The target is a four-helix bundle copper-binding protein from Bacteroidota.

Target sequence: MSHKQNQSMINALLNCATECHHCVAACLEEQDVKMLADCIKLDIDCAEICSMTAGFVARGSAHAGHLLAECAEICNACAEECEKHSHMQHCKDCAEACRKCAEACKQMEHA

Starting minibinder sequence: HMTEQQRKDKIEVLEEVIEYLEKQLKALKKALKKSGGGSAILKIAIRRVKREIRIMKNLLKKVQ

The two are predicted to dock like this:
């Protein structure tokens, strides 16, 4: 895969990873942090898979397809959990980025 | 400003997250051993989870 063909995917992955990392930090500062444990767990999972997948896509790795599939599943699970807490802006923003990223991963996985 | 209850809750959540990540690490190491040690994806995932555990443990120390 060429770097230019993958630029949109890489941007979605890195944006999602950034929003998830921010969401972890923000959740840990919330008054109701105890209700956010699952959100924090999924944010970490999502940030890590997105970051790793972006690197594989950028290098044109033959393994990128497997990572895109896993990334889409984890991003949707993270979005679902964060949507339960959408009254907090950081959760809402993270969920939106995760949904966009999951859709992009699915589209590229089958390209 | 954090109340004593908020501090206790943060500690509990950090401990729960660390336990979750340590279970992931154990599962990943087991999978790598079963694969004969050759999986690049598993090796990278292990390094990343170890880093996340260290980050969470450092945050736990700061709260305690």
């Amino acid at each position: 895969m060429s770097h230019k063909q993958n630029q949109s995917m890489i941007n979605a992955l890195l944006n999602c990873a950034t929003e998830c990392h921010h969401c972890v930090a923000a959740c840990l500062e919330e008054q109701d942090v105890k209700m956010l444990a699952d959100c924090i767990k999924l944010d970490i999972d999502c940030a890590e898979i997105c970051s790793m997948t972006a690197g594989f896509v950028a290098r044109g790795s033959a393994h990128a397809g497997h990572l895109l599939a896993e990334c889409a599943e984890i991003c949707n699970a993270c979005a679902e959990e964060c949507e339960k807490h959408s009254h907090m802006q950081h959760c809402k923003d993270c969920a939106e980025a995760c949904r966009k990223c999951a859709e992009a991963c699915k589209q590229m996985e089958h390209a | 400003h954090m109340t004593e209850q908020q501090r206790k809750d943060k500690i509990e959540v950090l401990e729960e997250v660390i336990e979750y990540l340590e279970k992931q690490l154990k599962a990943l190491k087991k999978a790598l051993k079963k694969s004969g040690g050759g999986s690049a994806i598993l090796k990278i995932a292990i390094r990343r989870v170890k880093r996340e555990i260290r980050i969470m443990k450092n945050l736990l120390k700061k709260v305690q």

All structures and binding outcomes here are computational predictions, and none comes from an assay.

Does the binder substitution Gln24Asn cost us anything in binding?

Yes, predicted binding falls, so the starting design remains the template, the best design so far on which each mutant is built. Gln24, in the binder's first helix, hydrogen-bonds to target Asp45. Asparagine makes no lasting contact, probably because it is one carbon shorter, and binder Arg48 also loses its packing against target Met52.

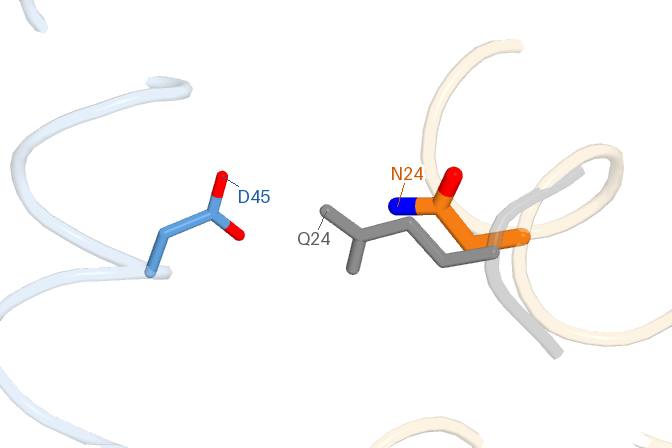
Gln24Asn beside target Asp45, with the old side chain gray, the new one orange and target residues blue. Dashes in these pictures mark polar contacts in a single prediction; the text follows the consensus of the predictions, so the two can differ.

Can Tyr20Trp be regarded as beneficial for engaging the target?

No, it is predicted to be highly detrimental. Tyr20, in the binder's first helix, rests against target Lys41 and Asp45 and hydrogen-bonds to the latter. Tryptophan keeps the packing and reaches target Ile44, but loses the hydrogen bond. Its bulk may also unsettle the interface, since binder Val17, Gln24 and Ile44 let go of target Ile40, Asp45 and Met52, respectively.

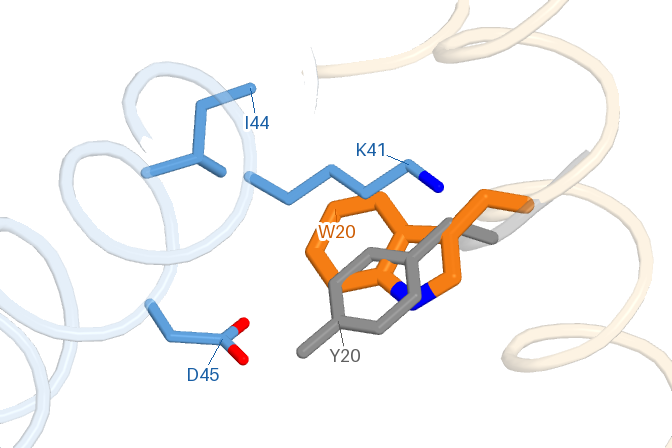
Tyr20Trp with target Lys41, Ile44 and Asp45.

How would you characterise the impact of Lys10Leu, Arg48Tyr and Glu52Gln on the bound state?

The modelled bound state is destabilised. The binder gives up the salt bridges from Lys10 to target Glu29 and from Arg48, in its second helix, to target Glu48, while its new Gln52 only grazes target Ile44. Binder Leu10 gains packing against target Val33, and binder Tyr48 reaches target His21 and hydrogen-bonds to the backbone of target Ile44. These gains apparently fail to repay the lost charge pairs.

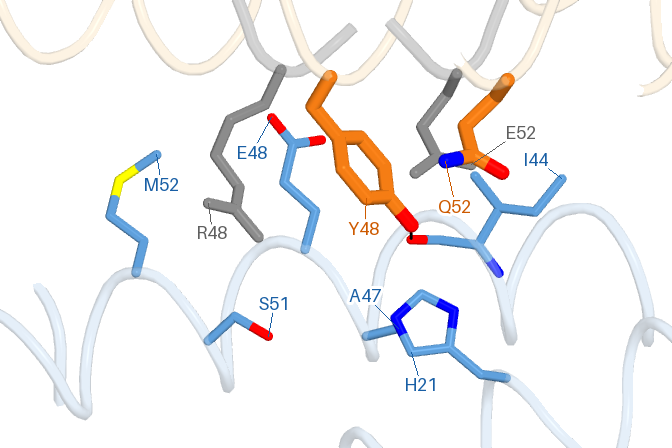
Arg48Tyr and Glu52Gln near target His21, Ile44, Glu48 and Met52.

Is the mutant with Arg48Met, Glu52Gln and Met56His a better binder than the template?

No, it is predicted to be a poorer one. Along the binder's second helix, Gln52 gains a hydrogen bond to target Glu48, and His56 lies against target Ile44 as methionine did. Binder Met48 touches target Glu48 and Met52 but cannot form arginine's salt bridge. That loss or the more polar histidine could be responsible.

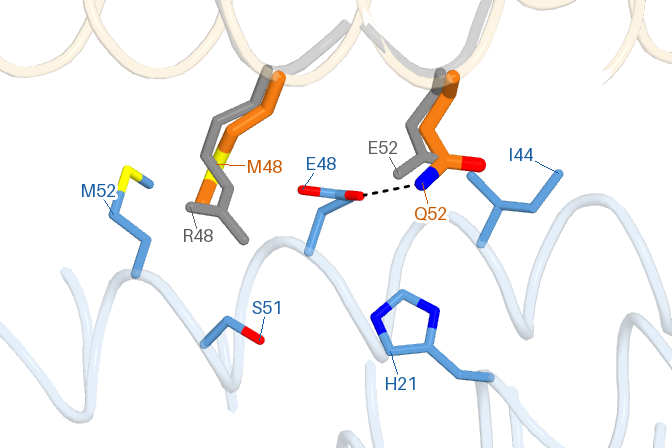
Glu52Gln and Arg48Met near target Ile44, Glu48 and Met52.

Is binding impaired by Leu14Trp?

Yes, predicted binding is severely impaired. Leu14, in the binder's first helix, makes a hydrophobic contact with target Leu28. The mutant cannot be placed reliably on the target, so its contacts are unknown, though the large ring may simply not fit.

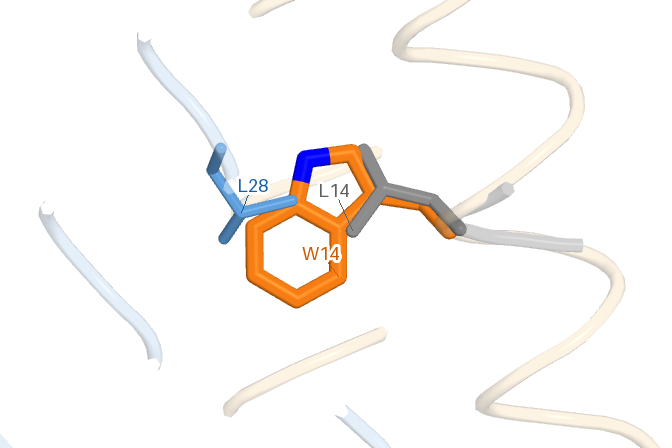
Leu14Trp beside target Leu28.

Does Arg51Glu cost any binding?

Yes, the prediction shows a loss. Arg51, in the binder's second helix, forms a salt bridge with target Glu48, whereas glutamate finds no stable partner. Reversing the charge removes an attraction and may add repulsion near this acidic part of the target.

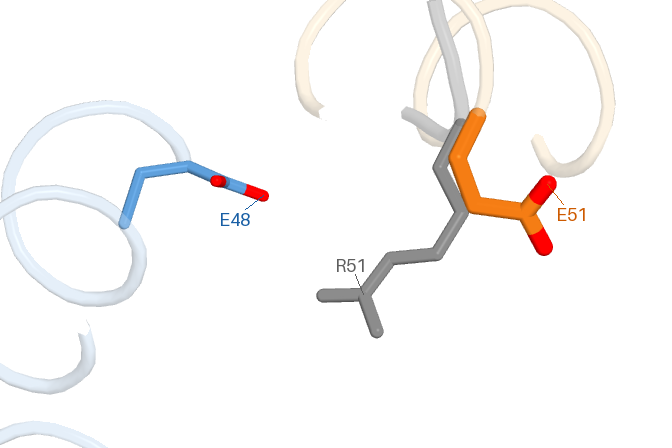
Arg51Glu beside target Glu48.

Can Glu52Gln alone be regarded as beneficial?

Yes, the predicted benefit is large, and this mutant becomes the template. Binder Glu52 lies against target Ile44 and Glu48, bringing like charges together. Glutamine, nearly the same shape but neutral, keeps that packing and hydrogen-bonds to target Glu48, so relief of repulsion is a likely explanation. In the earlier mutants containing it, the accompanying substitutions evidently outweighed its benefit.

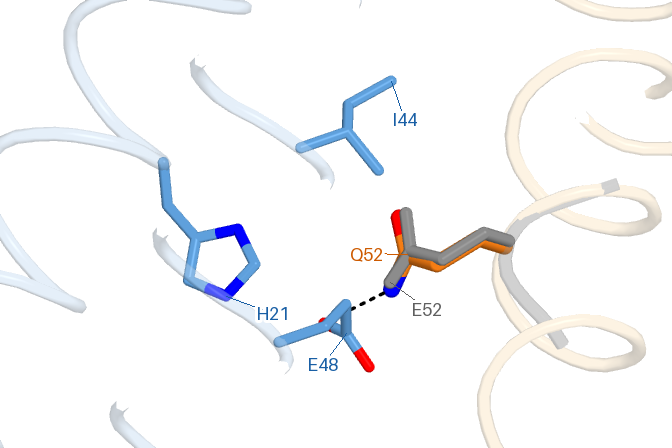
Glu52Gln with target His21, Ile44 and Glu48.

What do Ile44Leu, Arg48Pro and Leu59Phe do to the bound state?

They greatly destabilise it in the model. Binder Leu44 keeps target Phe56 but loses Met52, binder Pro48 has no salt bridge to target Glu48, and binder Ile41 parts from target His63 and Leu67. Fuller contact between binder Phe59 and target Leu28 does not compensate. Proline may well distort the second helix, although its effect is not isolated.

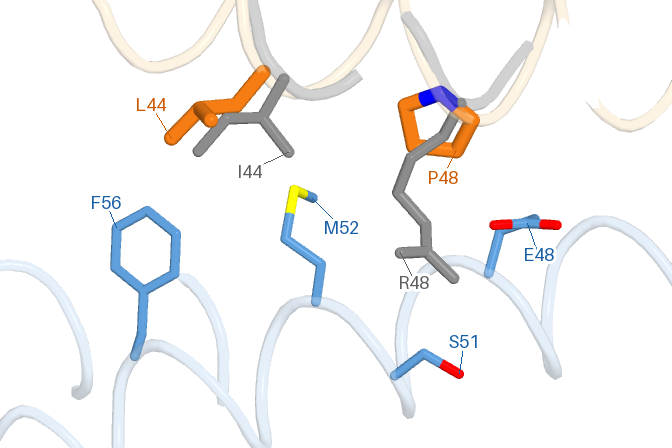
Arg48Pro and Ile44Leu near target Glu48, Met52 and Phe56.

Is the version with Ser35Lys, Ala40Glu and Lys61Arg a better binder than the template?

Yes, it is the better binder by prediction, and all three substitutions are carried forward. Binder positions 35 and 61 have no persistent target contact before or after. Glu40, in the binder's second helix, reaches target Phe56, which alanine did not, and in later models of this design's descendants it also pairs with target Arg59. It is a plausible source of the gain, but is not tested alone.

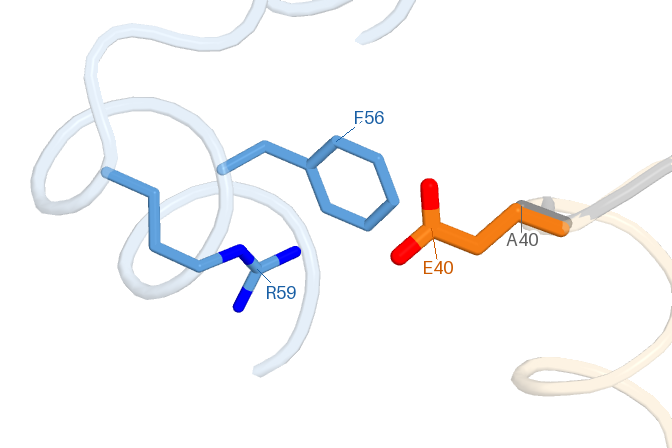
Ala40Glu with target Phe56 and Arg59.

Is binding impaired by Met56Val?

Yes, computed binding is impaired. Binder Met56 rests on target Ile44, which the shorter, branched valine scarcely reaches. Binder Val17, Leu21 and Arg48 also lose packing against target Ile40, Ile44 and Glu48, respectively, suggesting that methionine helps seat both helices.

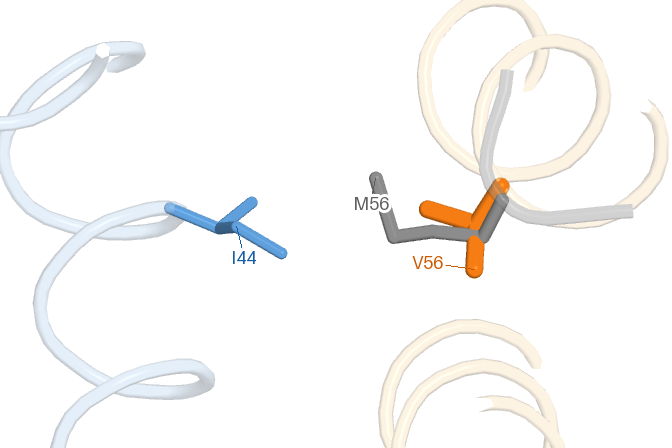
Met56Val beside target Ile44.

Do Asp9Asn, Ala27Gly and Arg48Gln cost us anything?

Yes, they reduce predicted binding. Binder Asn9 touches target Lys34 just as aspartate did. Binder Gln48 trades the salt bridge with target Glu48 for a hydrogen bond to its backbone, and binder Met56 loses contact with target Ile44. Binder position 27 has no regular target contact either way, but glycine there could weaken the first helix.

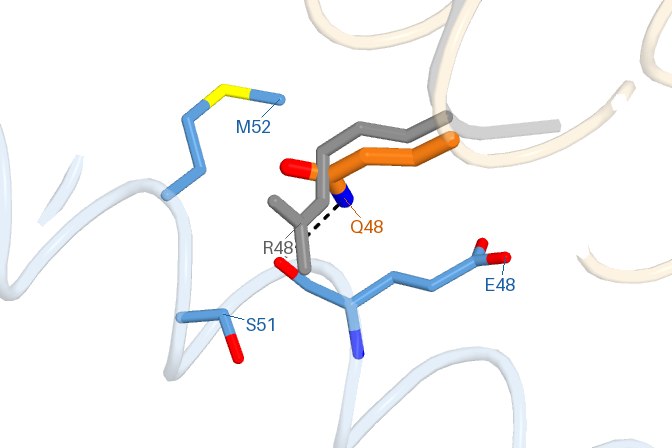
Arg48Gln with target Glu48, Ser51 and Met52.

Can Asp9Asn, Gln24Lys and Arg48Gln together be considered beneficial?

Yes, they are predicted to be beneficial, and all three enter the template. Binder Lys24 replaces a hydrogen bond to target Asp45 with salt bridges to target Asp45 and Glu48. Binder Asn9 again touches target Lys34, and binder Gln48 bonds to the backbone of target Glu48. The gain comes even though binder Gln52 loses its hydrogen bond and binder Met56 its packing. This mutant differs from the previous one only in having Lys24 and keeping Ala27, so the new charge, the avoided glycine or both may explain the reversal.

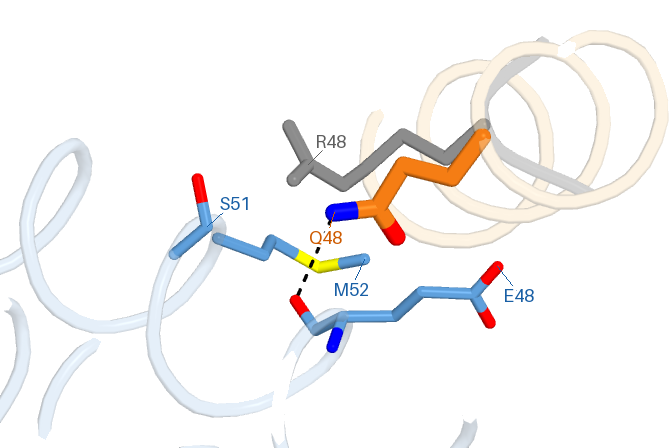
Arg48Gln in this combination, near target Glu48, Ser51 and Met52.

How do Asn9Asp, Glu12Arg and Gln48His affect the bound state?

They are expected to destabilise it. Glu12, in the binder's first helix, forms a salt bridge with target Lys34, whereas arginine shares the lysine's charge and holds no contact. Binder Asp9 still touches that lysine. Binder His48 lies against target Glu48 and Met52 without the backbone hydrogen bond. Either lost polar interaction could matter.

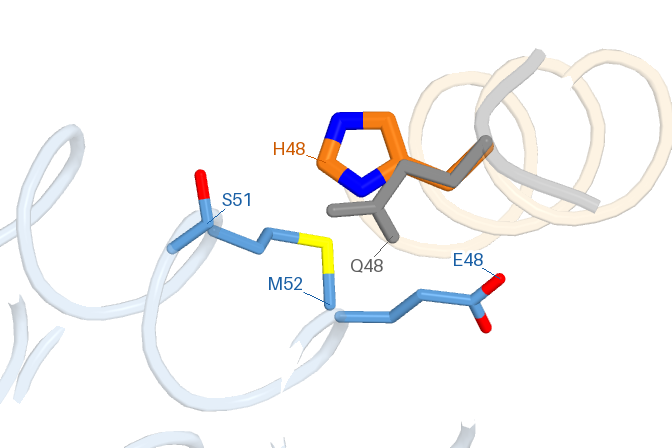
Gln48His with target Glu48, Ser51 and Met52.

Is the Val13Lys version a better binder than the template?

No, it is predicted to be far poorer. Val13, in the binder's first helix, nestles among target Val33, Lys34 and Ala37. No trustworthy arrangement of the complex emerges with lysine, but a long, positive side chain seems ill suited to a largely nonpolar spot beside another lysine.

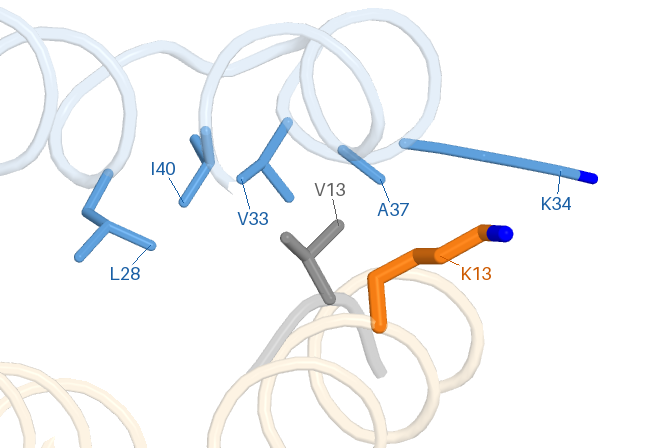
Val13Lys among target Leu28, Val33, Lys34, Ala37 and Ile40.

Is binding impaired by Gln48Ala?

Yes, modelled binding is impaired. Alanine still touches target Glu48 but cannot make glutamine's hydrogen bond to that residue's backbone. With no other substitution present, this suggests that the bond is useful.

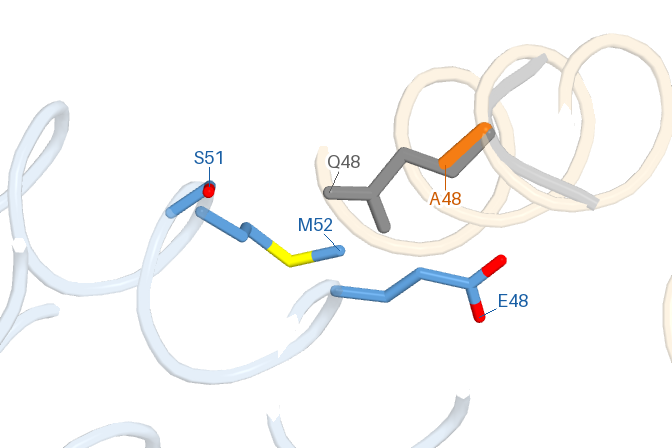
Gln48Ala with target Glu48, Ser51 and Met52.

Does Leu14Tyr carry any cost in binding?

Yes, the predicted cost is large. Tyrosine touches target Leu28 as leucine did, but binder Lys10 loses its own contact with that residue. Taken with the tryptophan mutant, this suggests that binder position 14 has little room for a large aromatic ring.

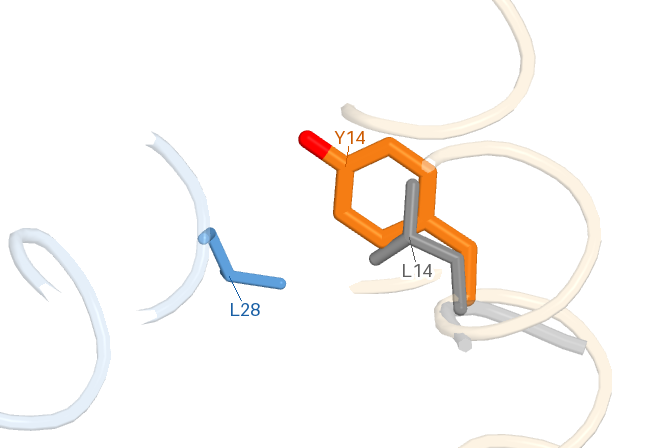
Leu14Tyr beside target Leu28.

Can Leu14Tyr be beneficial when combined with Ala27Gly and Lys29Gln?

No, the combination is computed to be highly detrimental. Binder Tyr14 again touches target Leu28 while binder Lys10 loses that contact. Binder positions 27 and 29 do not engage the target in either form, so they appear to offer nothing in compensation.

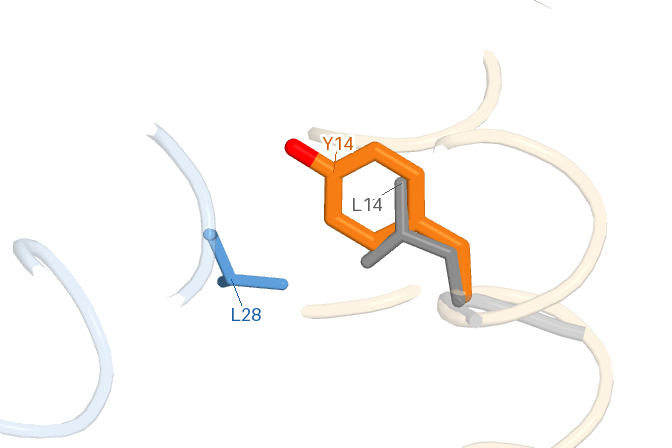
Leu14Tyr in the combined mutant, beside target Leu28.

What is the impact of Glu16Val, Glu40Lys and Gln48Met on the bound state?

The predicted bound state is strongly destabilised. Binder Val16 only brushes target Lys41, giving up glutamate's salt bridge, although it also removes a like charge near target Asp38. Binder Lys40 loses both the packing against target Phe56 and the salt bridge to target Arg59. Binder Met48 gains contact with target Met52 but lacks the backbone hydrogen bond. The share of each loss cannot be separated.

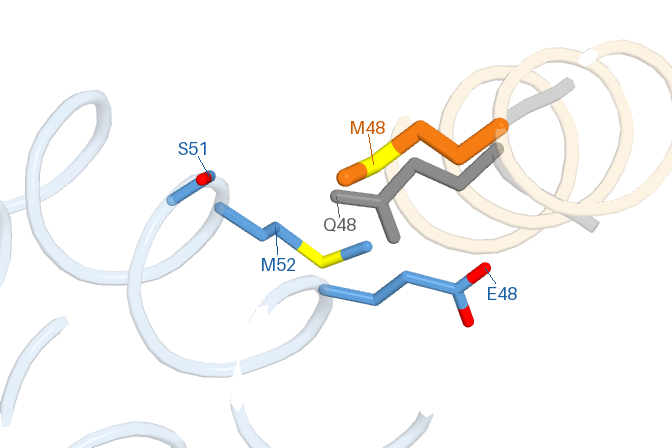
Gln48Met with target Glu48, Ser51 and Met52.

Is the mutant with Val17Tyr, Glu40Tyr and Gln48Asn a better binder than the template?

No, it is expected to be much poorer. In the template, binder Val17 sits against target Ile40, binder Glu40 meets target Phe56 and Arg59, and binder Gln48 bonds to the target backbone. The mutant's placement is too uncertain for contacts to explain the result, though crowding by binder Tyr17 is one possibility.

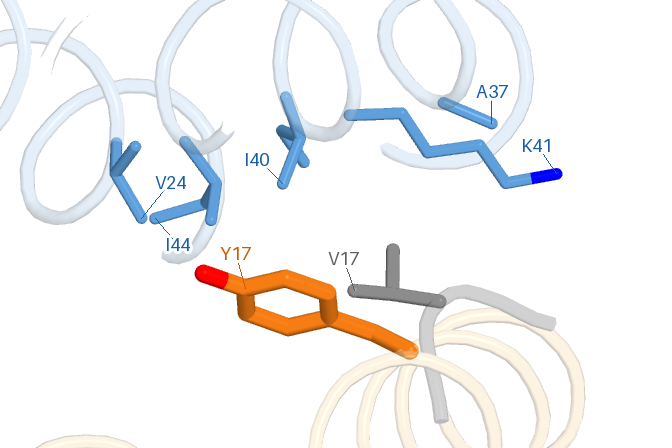
Val17Tyr among target Val24, Ala37, Ile40, Lys41 and Ile44.

Which design comes out best overall?

It is the template carrying Asp9Asn, Gln24Lys, Ser35Lys, Ala40Glu, Arg48Gln, Glu52Gln and Lys61Arg. It is predicted to bind far better than the starting design, and its interface is modelled with confidence.

Final sequence: HMTEQQRKNKIEVLEEVIEYLEKKLKALKKALKKKGGGSEILKIAIRQVKRQIRIMKNLLRKVQ

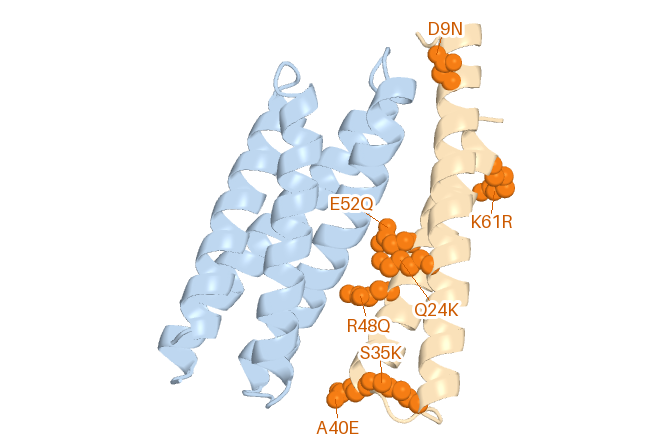
The whole final complex, with the target pale blue, the binder pale orange and side chains that differ from the start as orange spheres.

What does this target want from a binder?

The predictions favor aliphatic side chains on the binder's first helix: Val13 against target Val33 and Ala37, Leu14 against target Leu28 and, less certainly, Val17 against target Ile40. Binder Tyr20 adds both packing and a hydrogen bond to target Asp45. On the binder's second helix, Ile41 and Ile44 cover the patch around target Phe56, and methionine is preferred to valine at position 56.

Near target Asp45 and Glu48, the predictions favor positive or neutral polar binder residues: Lys24, Gln48, Arg51 and, most clearly, Gln52. The target's Lys34, Lys41 and Arg59 are met by binder Glu12, Glu16 and Glu40, and target Glu29 by binder Lys10, although these pairs are tested only in combined mutants.

In the binder, the predictions argue against acidic residues at 51 and 52, large aromatics at 14, lysine at 13, tryptophan at 20, and side chains too short to hydrogen-bond at 24 and 48. More tentatively, they also discourage proline or glycine within the helices.